Scientist: The target is single-stranded DNA-binding protein.

Target sequence: MNLNKVFLIGRVASDIEMLTTQTGRKVCKISLATNRYWKGQDGSKREEATFHSVVLWERLADVVNSYSSKGSVLLIEGRIQNRSYEDKEGRKRYISEVIAENVQLGPRASSQVPGKKTEEREEELPVIDEDEIDIKDIPF

Starting minibinder: GFSEEKLEKLEELMKEYEEMVAFFARVGKRLRKAFKKNPGISDDQKRAVYEGMLEFMYNEFEQLFERFKKVAQ

Here is the predicted structure of the unmutated complex.
Amino acid sequence: MNLNKVFLIGRVASDIEMLTTQTGRKVCKISLATNRYWKGQDGSKREEATFHSVVLWERLADVVNSYSSKGSVLLIEGRIQNRSYEDKEGRKRYISEVIAENVQLGPRASSQVPGKKTEEREEELPVIDEDEIDIKDIPF
Amino acid sequence: GFSEEKLEKLEELMKEYEEMVAFFARVGKRLRKAFKKNPGISDDQKRAVYEGMLEFMYNEFEQLFERFKKVAQ
Repeated sequence: MNLNKVFLIGRVASDIEMLTTQTGRKVCKISLATNRYWKGQDGSKREEATFHSVVLWERLADVVNSYSSKGSVLLIEGRIQNRSYEDKEGRKRYISEVIAENVQLGPRASSQVPGKKTEEREEELPVIDEDEIDIKDIPF
Repeated sequence: GFSEEKLEKLEELMKEYEEMVAFFARVGKRLRKAFKKNPGISDDQKRAVYEGMLEFMYNEFEQLFERFKKVAQ
């Protein structure tokens, strides 16, 4: 038995870029900002933002790219993936990413252009429901 | 006095409120489904997830309600 689950709720902190891998798979990478609040020793309220590297594949990439933008609210359900790469100087670098498995779309930032997206939002905020995934579609 | 400009701003804020309420309703359903599918998540971990969601929700609504107050002045 093993468990690797991450839940992030926060705001998109980067432009959303859709990419295609060499094998033709769609991928989208975003930075998601989450805030942590606590009380300082002097009684002041403190806030710290953490920026998470989130990777979305295929349908999730399409959904986020189509319906989200910088400032949008998202819930990400996913897993941590730790990987390495070599930089320009041949040094091994380690990166931690959240691989999205489900997403819940929230509102865009309040600076969005009104009217163009209002009538589309009501019907086009898709619900991604893993309970309907056929067992044949689950990767091993 | 209350102007039509203030009314329009209040209606925009109400729409943002409604959208955020709908979002949190869906988040709650998503989290409950995720917990059922992952029985290894402990009760303490579930509580931590809910507390994080509630903290985010509180801060978002607090900001929204402050904007309501400013428009109503």

Colleague: All structures and binding effects here are predicted by computation, not measured in a laboratory.

Scientist: What does F23P/R30Y do to the binder?

Colleague: It scores far below the starting design, and the model cannot place it reliably. In the binder's first helix, F23 lies against target I9, V73 and Q104 through P107, while R30 hydrogen-bonds to target N102 and the I128 backbone. Proline removes a broad ring and tends to break helices, a plausible cause, though R30Y may contribute.

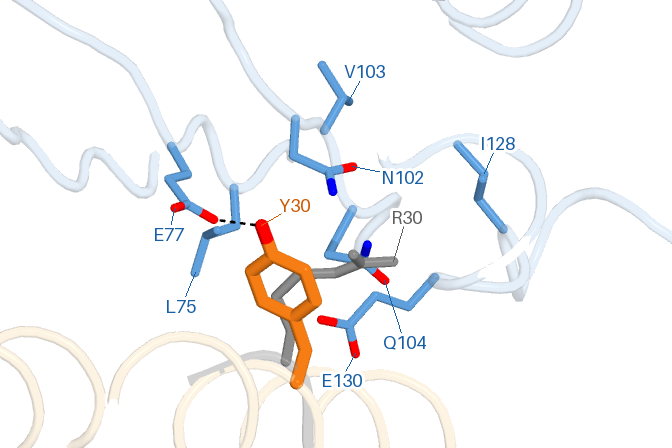
R30Y near target L75, N102 and I128, with the old side chain gray, the new one orange and target residues blue. Each close-up shows one of several predicted models, with close polar atoms joined by dashes; only those that persist from model to model count as bonds in the text.

Scientist: And R26E/V27I/F56Y?

Colleague: Binding is much less likely, by the model, and the pose is uncertain. Originally R26 meets target Q104, V27 meets L75, and F56, in the second helix, covers I9, G10 and V73. The charge reversal could be responsible, as could a hydroxyl on that nonpolar patch.

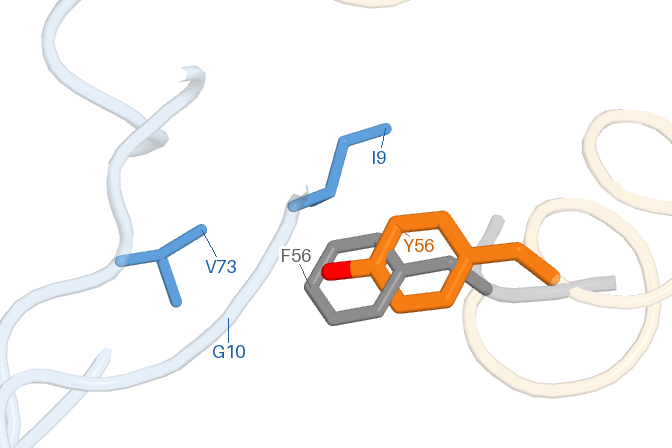
F56Y beside target I9, G10 and V73.

Scientist: How does F23Q/R26N fare?

Colleague: Far below the start, again with no dependable pose. Glutamine suits a helix, but is probably a poor substitute for a ring spread across a largely hydrophobic surface. Asparagine also shortens the side chain reaching target Q104, so the effects are entangled.

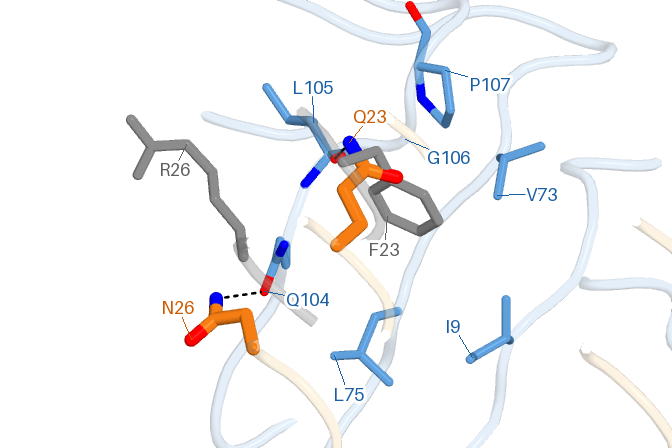
F23Q and R26N near target I9, V73, Q104 and P107.

Scientist: What about E19Q/M20P/N38F?

Colleague: It scores below the start. Position 19 trades a salt bridge with target R121 for contact with P107, which position 20 still touches. In the binder's loop, F38 keeps target L3 but loses K5. The pose shifts, making some new contacts but taking binder F56 off target G10. The lost charge pair or the helical proline may be the cost.

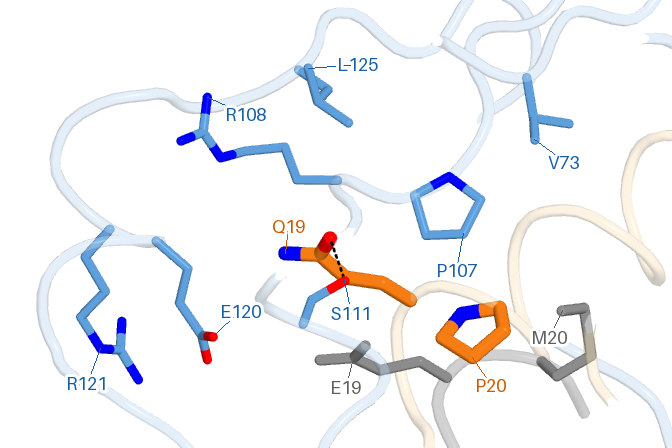
E19Q and M20P near target P107 and R121.

Scientist: And R26D alone?

Colleague: That is far less likely to bind, by the model, which finds no convincing arrangement. Arginine's long side chain rests against target Q104. Aspartate is short, less comfortable in a helix, and might be repelled by the target's acidic tail. Losing R26 could also have hurt the earlier designs that replaced it.

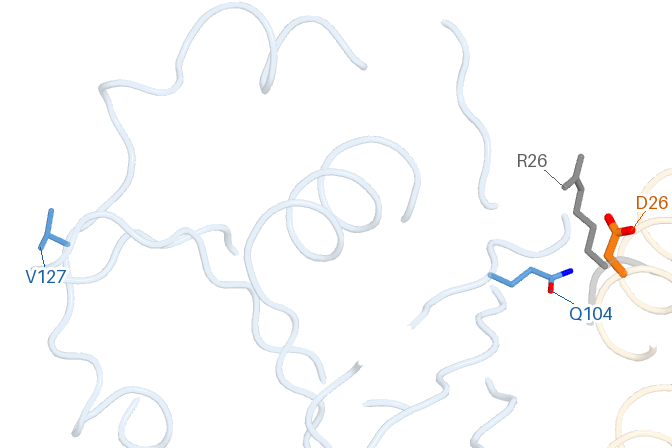
R26D beside target Q104 and V127.

Scientist: What happens with L31F/K33N/A34R?

Colleague: The score falls far below the start, and the placement is unreliable. Binder L31 and A34 both sit against target F7, so larger side chains may crowd that ring. K33N also removes the charge that pairs with target D129.

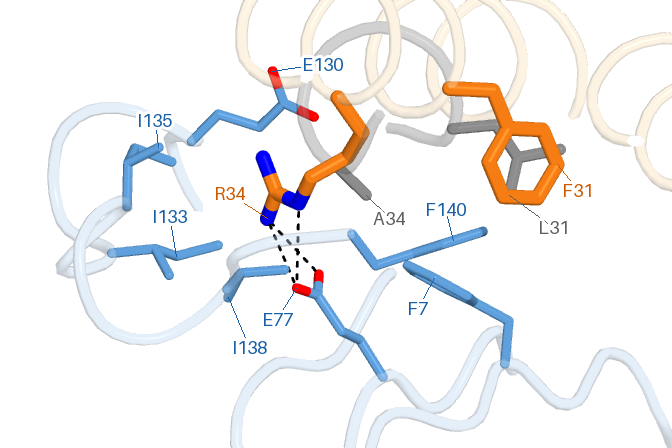
L31F and A34R around target F7 and E77.

Scientist: What does R30F do?

Colleague: It scores above the start and becomes the running best. Arginine's hydrogen bonds go, but the ring keeps target L75 and N102 and adds E77, V103 and Q104. Binder I41 also gains target F7. Broad, flat coverage of these strands seems to be worth more than the polar bonds.

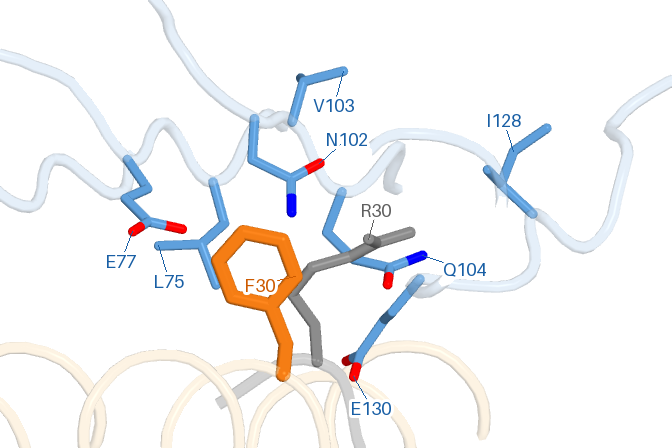
R30F beside target L75, E77 and N102 through Q104.

Scientist: Building on that, F30N/F35M/N59W?

Colleague: By the model, it is much less likely to bind than the running best. N30 offers just a hydrogen bond to target Q104. M35 still meets target F7, and W59 both contacts and hydrogen-bonds to target Y37. That makes the missing ring at 30 the leading suspect.

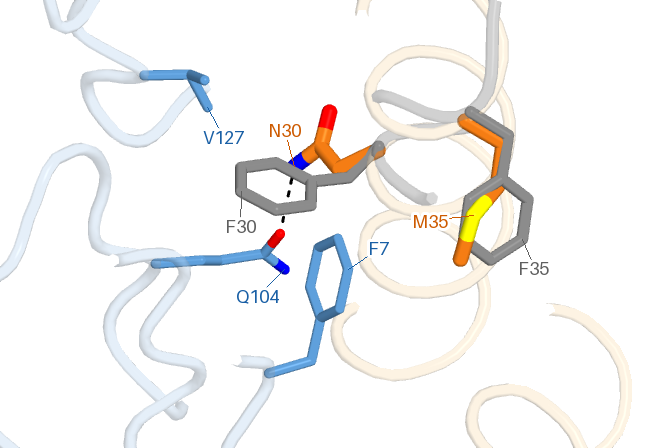
F30N and F35M with target F7 and Q104, the old binder laid onto the new pose.

Scientist: How about L31Y/N38E?

Colleague: It scores below the running best. Y31 touches target F7 and L75, as leucine does, and E38 adds a salt bridge with target K5. However, binder R26 loses target Q104 and binder F30 loses V103. The bulkier tyrosine may nudge the helix out of position.

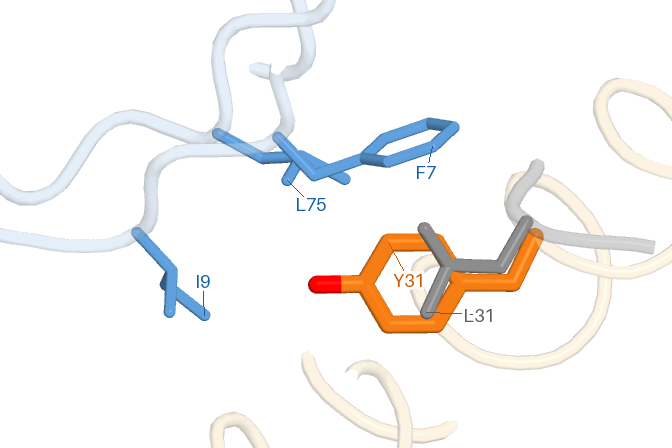
L31Y among target F7, I9 and L75.

Scientist: And K37E/E60D?

Colleague: Far below the running best, with no trustworthy pose. Binder K37 has no lasting contact in the running best, but a glutamate there could repel nearby target acids. Binder E60 forms a salt bridge with target R11, which the shorter aspartate may struggle to reach.

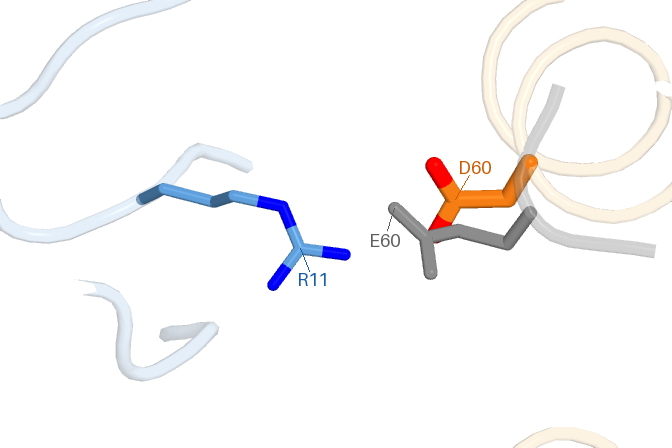
E60D beside target R11.

Scientist: What comes of E4D/F30R/E55D?

Colleague: The model makes it less likely to bind. The restored R30 contacts only target L75, and D55 loses glutamate's hold on target Y37, including a backbone hydrogen bond. Position 4 stays off the interface. The result fits the earlier preference for phenylalanine at 30, though E55D may add to the drop.

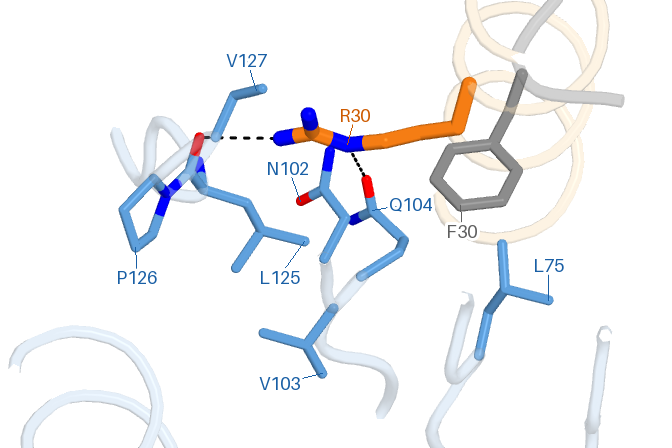
F30R near target L75 and N102 through Q104.

Scientist: And F30Y/L31V/A34N?

Colleague: That scores far below the running best, although both Y30 and N34 hydrogen-bond to target E77. Y30 loses target V103, and the smaller V31 only grazes F7 and L75. Binder R26, N38 and I41 each lose a contact too. The new polar bonds apparently cannot make up for a looser fit.

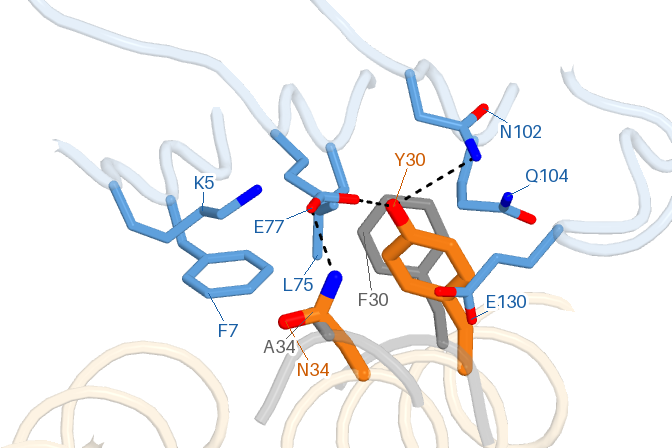
F30Y and A34N near target F7, L75 and E77.

Scientist: What about E19W/F30A/V49A?

Colleague: It is much less likely to bind, by the model. W19 settles against target P107, but binder F23 loses that residue. A30 retains only target Q104, and A49, in the second helix, no longer reaches target F7. The alanines probably leave gaps over two hydrophobic patches.

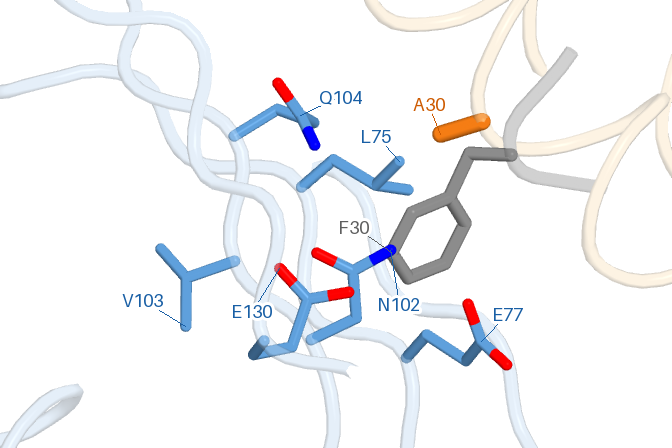
F30A facing target L75, E77 and N102 through Q104.

Scientist: How does R32Q/K37R do?

Colleague: It scores above the running best and takes its place. Where lysine had no regular partner, binder R37 forms a salt bridge with target E77. Position 32 has no persistent target contact before or after. Arginine's reach and broad charged tip offer a likely explanation, though neither substitution is tested alone.

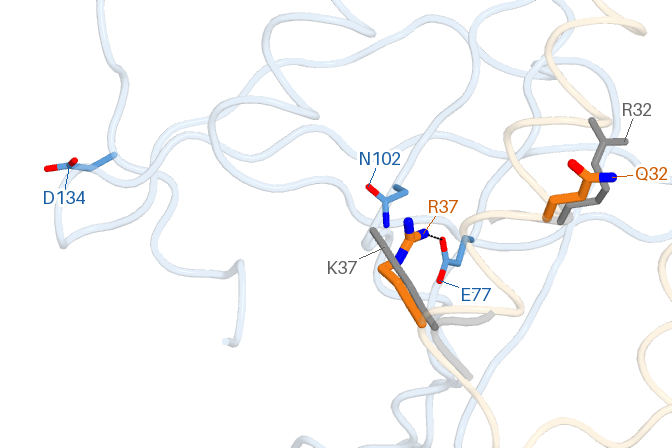
K37R and R32Q, with target E77, N102 and D134.

Scientist: From there, E60W?

Colleague: Binding becomes less likely, by the model. The salt bridge to target R11 disappears, and tryptophan merely brushes that residue. An aromatic ring can stack against arginine, but this site appears to prefer a complementary charge.

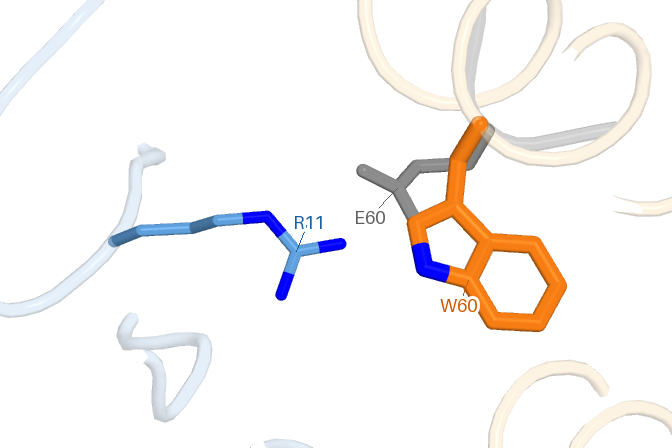
E60W beside target R11.

Scientist: And E12A/K33R/A34S?

Colleague: It scores about level with the running best, which stays. S34 keeps target F7 and adds a hydrogen bond to E77, R33 skims target D129, and position 12 remains out of contact. A small polar residue seems tolerated at 34, with no evident gain for the combination.

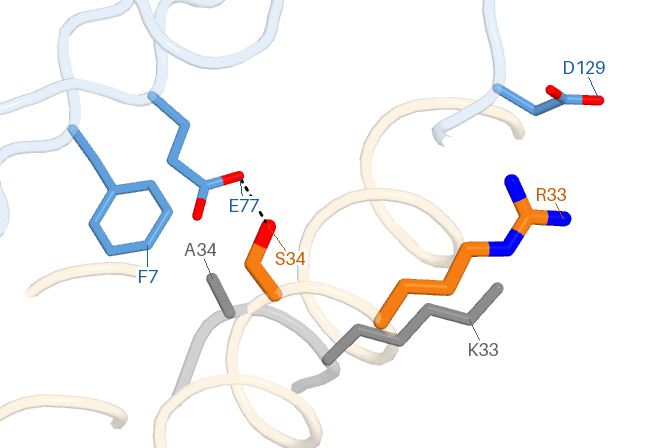
A34S and K33R near target F7, E77 and D129.

Scientist: What does V27S/N59H/Q63K do?

Colleague: It is more likely to bind, by the model, and becomes the running best. S27 only lightly touches target L75 and Q104, while binder F23 and L31 gain contact with L75. H59 stays against target Y37 but loses asparagine's hydrogen bond to K45, and K63 gives up a faint contact with Y37. A smaller residue at 27 may let its neighbours settle closer, but the contacts do not clearly explain the gain.

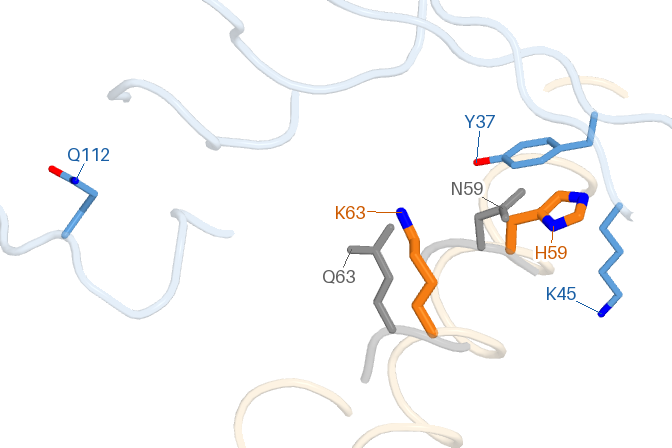
N59H and Q63K near target Y37 and K45.

Scientist: Which design is best overall?

Colleague: That one, carrying V27S/R30F/R32Q/K37R/N59H/Q63K. It scores far above the start, and its predicted interface is confident.

Final sequence: GFSEEKLEKLEELMKEYEEMVAFFARSGKFLQKAFKRNPGISDDQKRAVYEGMLEFMYHEFEKLFERFKKVAQ

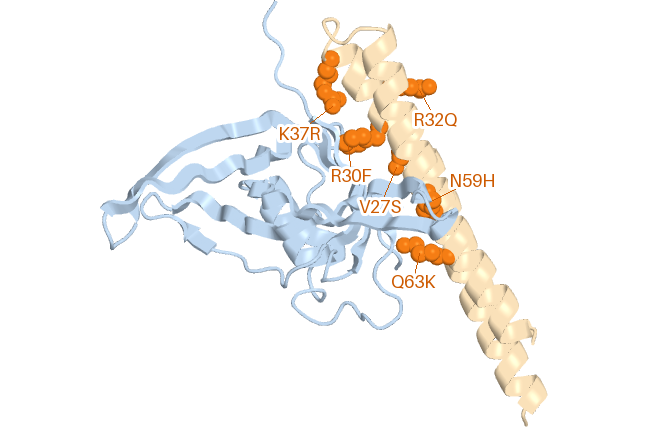
The final complex, with the target pale blue, the binder pale orange and side chains differing from the start as orange spheres.

Scientist: So what does this target want from a binder?

Colleague: The predictions favor hydrophobic coverage of its strands. Binder F23 spans target I9, V73, L75 and Q104 through P107, F30 covers L75, E77 and N102 through Q104, and F56 covers I9, G10 and V73. Binder L31, A34, F35, I41 and V49 surround target F7, with a medium-sized nonpolar side chain apparently best at 31 and a small one at 34.

Around that core, they favor binder R26 against target Q104, and salt bridges from binder R37 to target E77 and binder E60 to target R11. In the final design, binder E55 and H59 also meet target Y37, and binder E62 pairs with target K45.

They argue against aspartate at 26 and tryptophan at 60. Designs with several substitutions also suggest avoiding helical prolines, crowding around target F7, and giving up phenylalanine at 23 or 30, even for an extra hydrogen bond.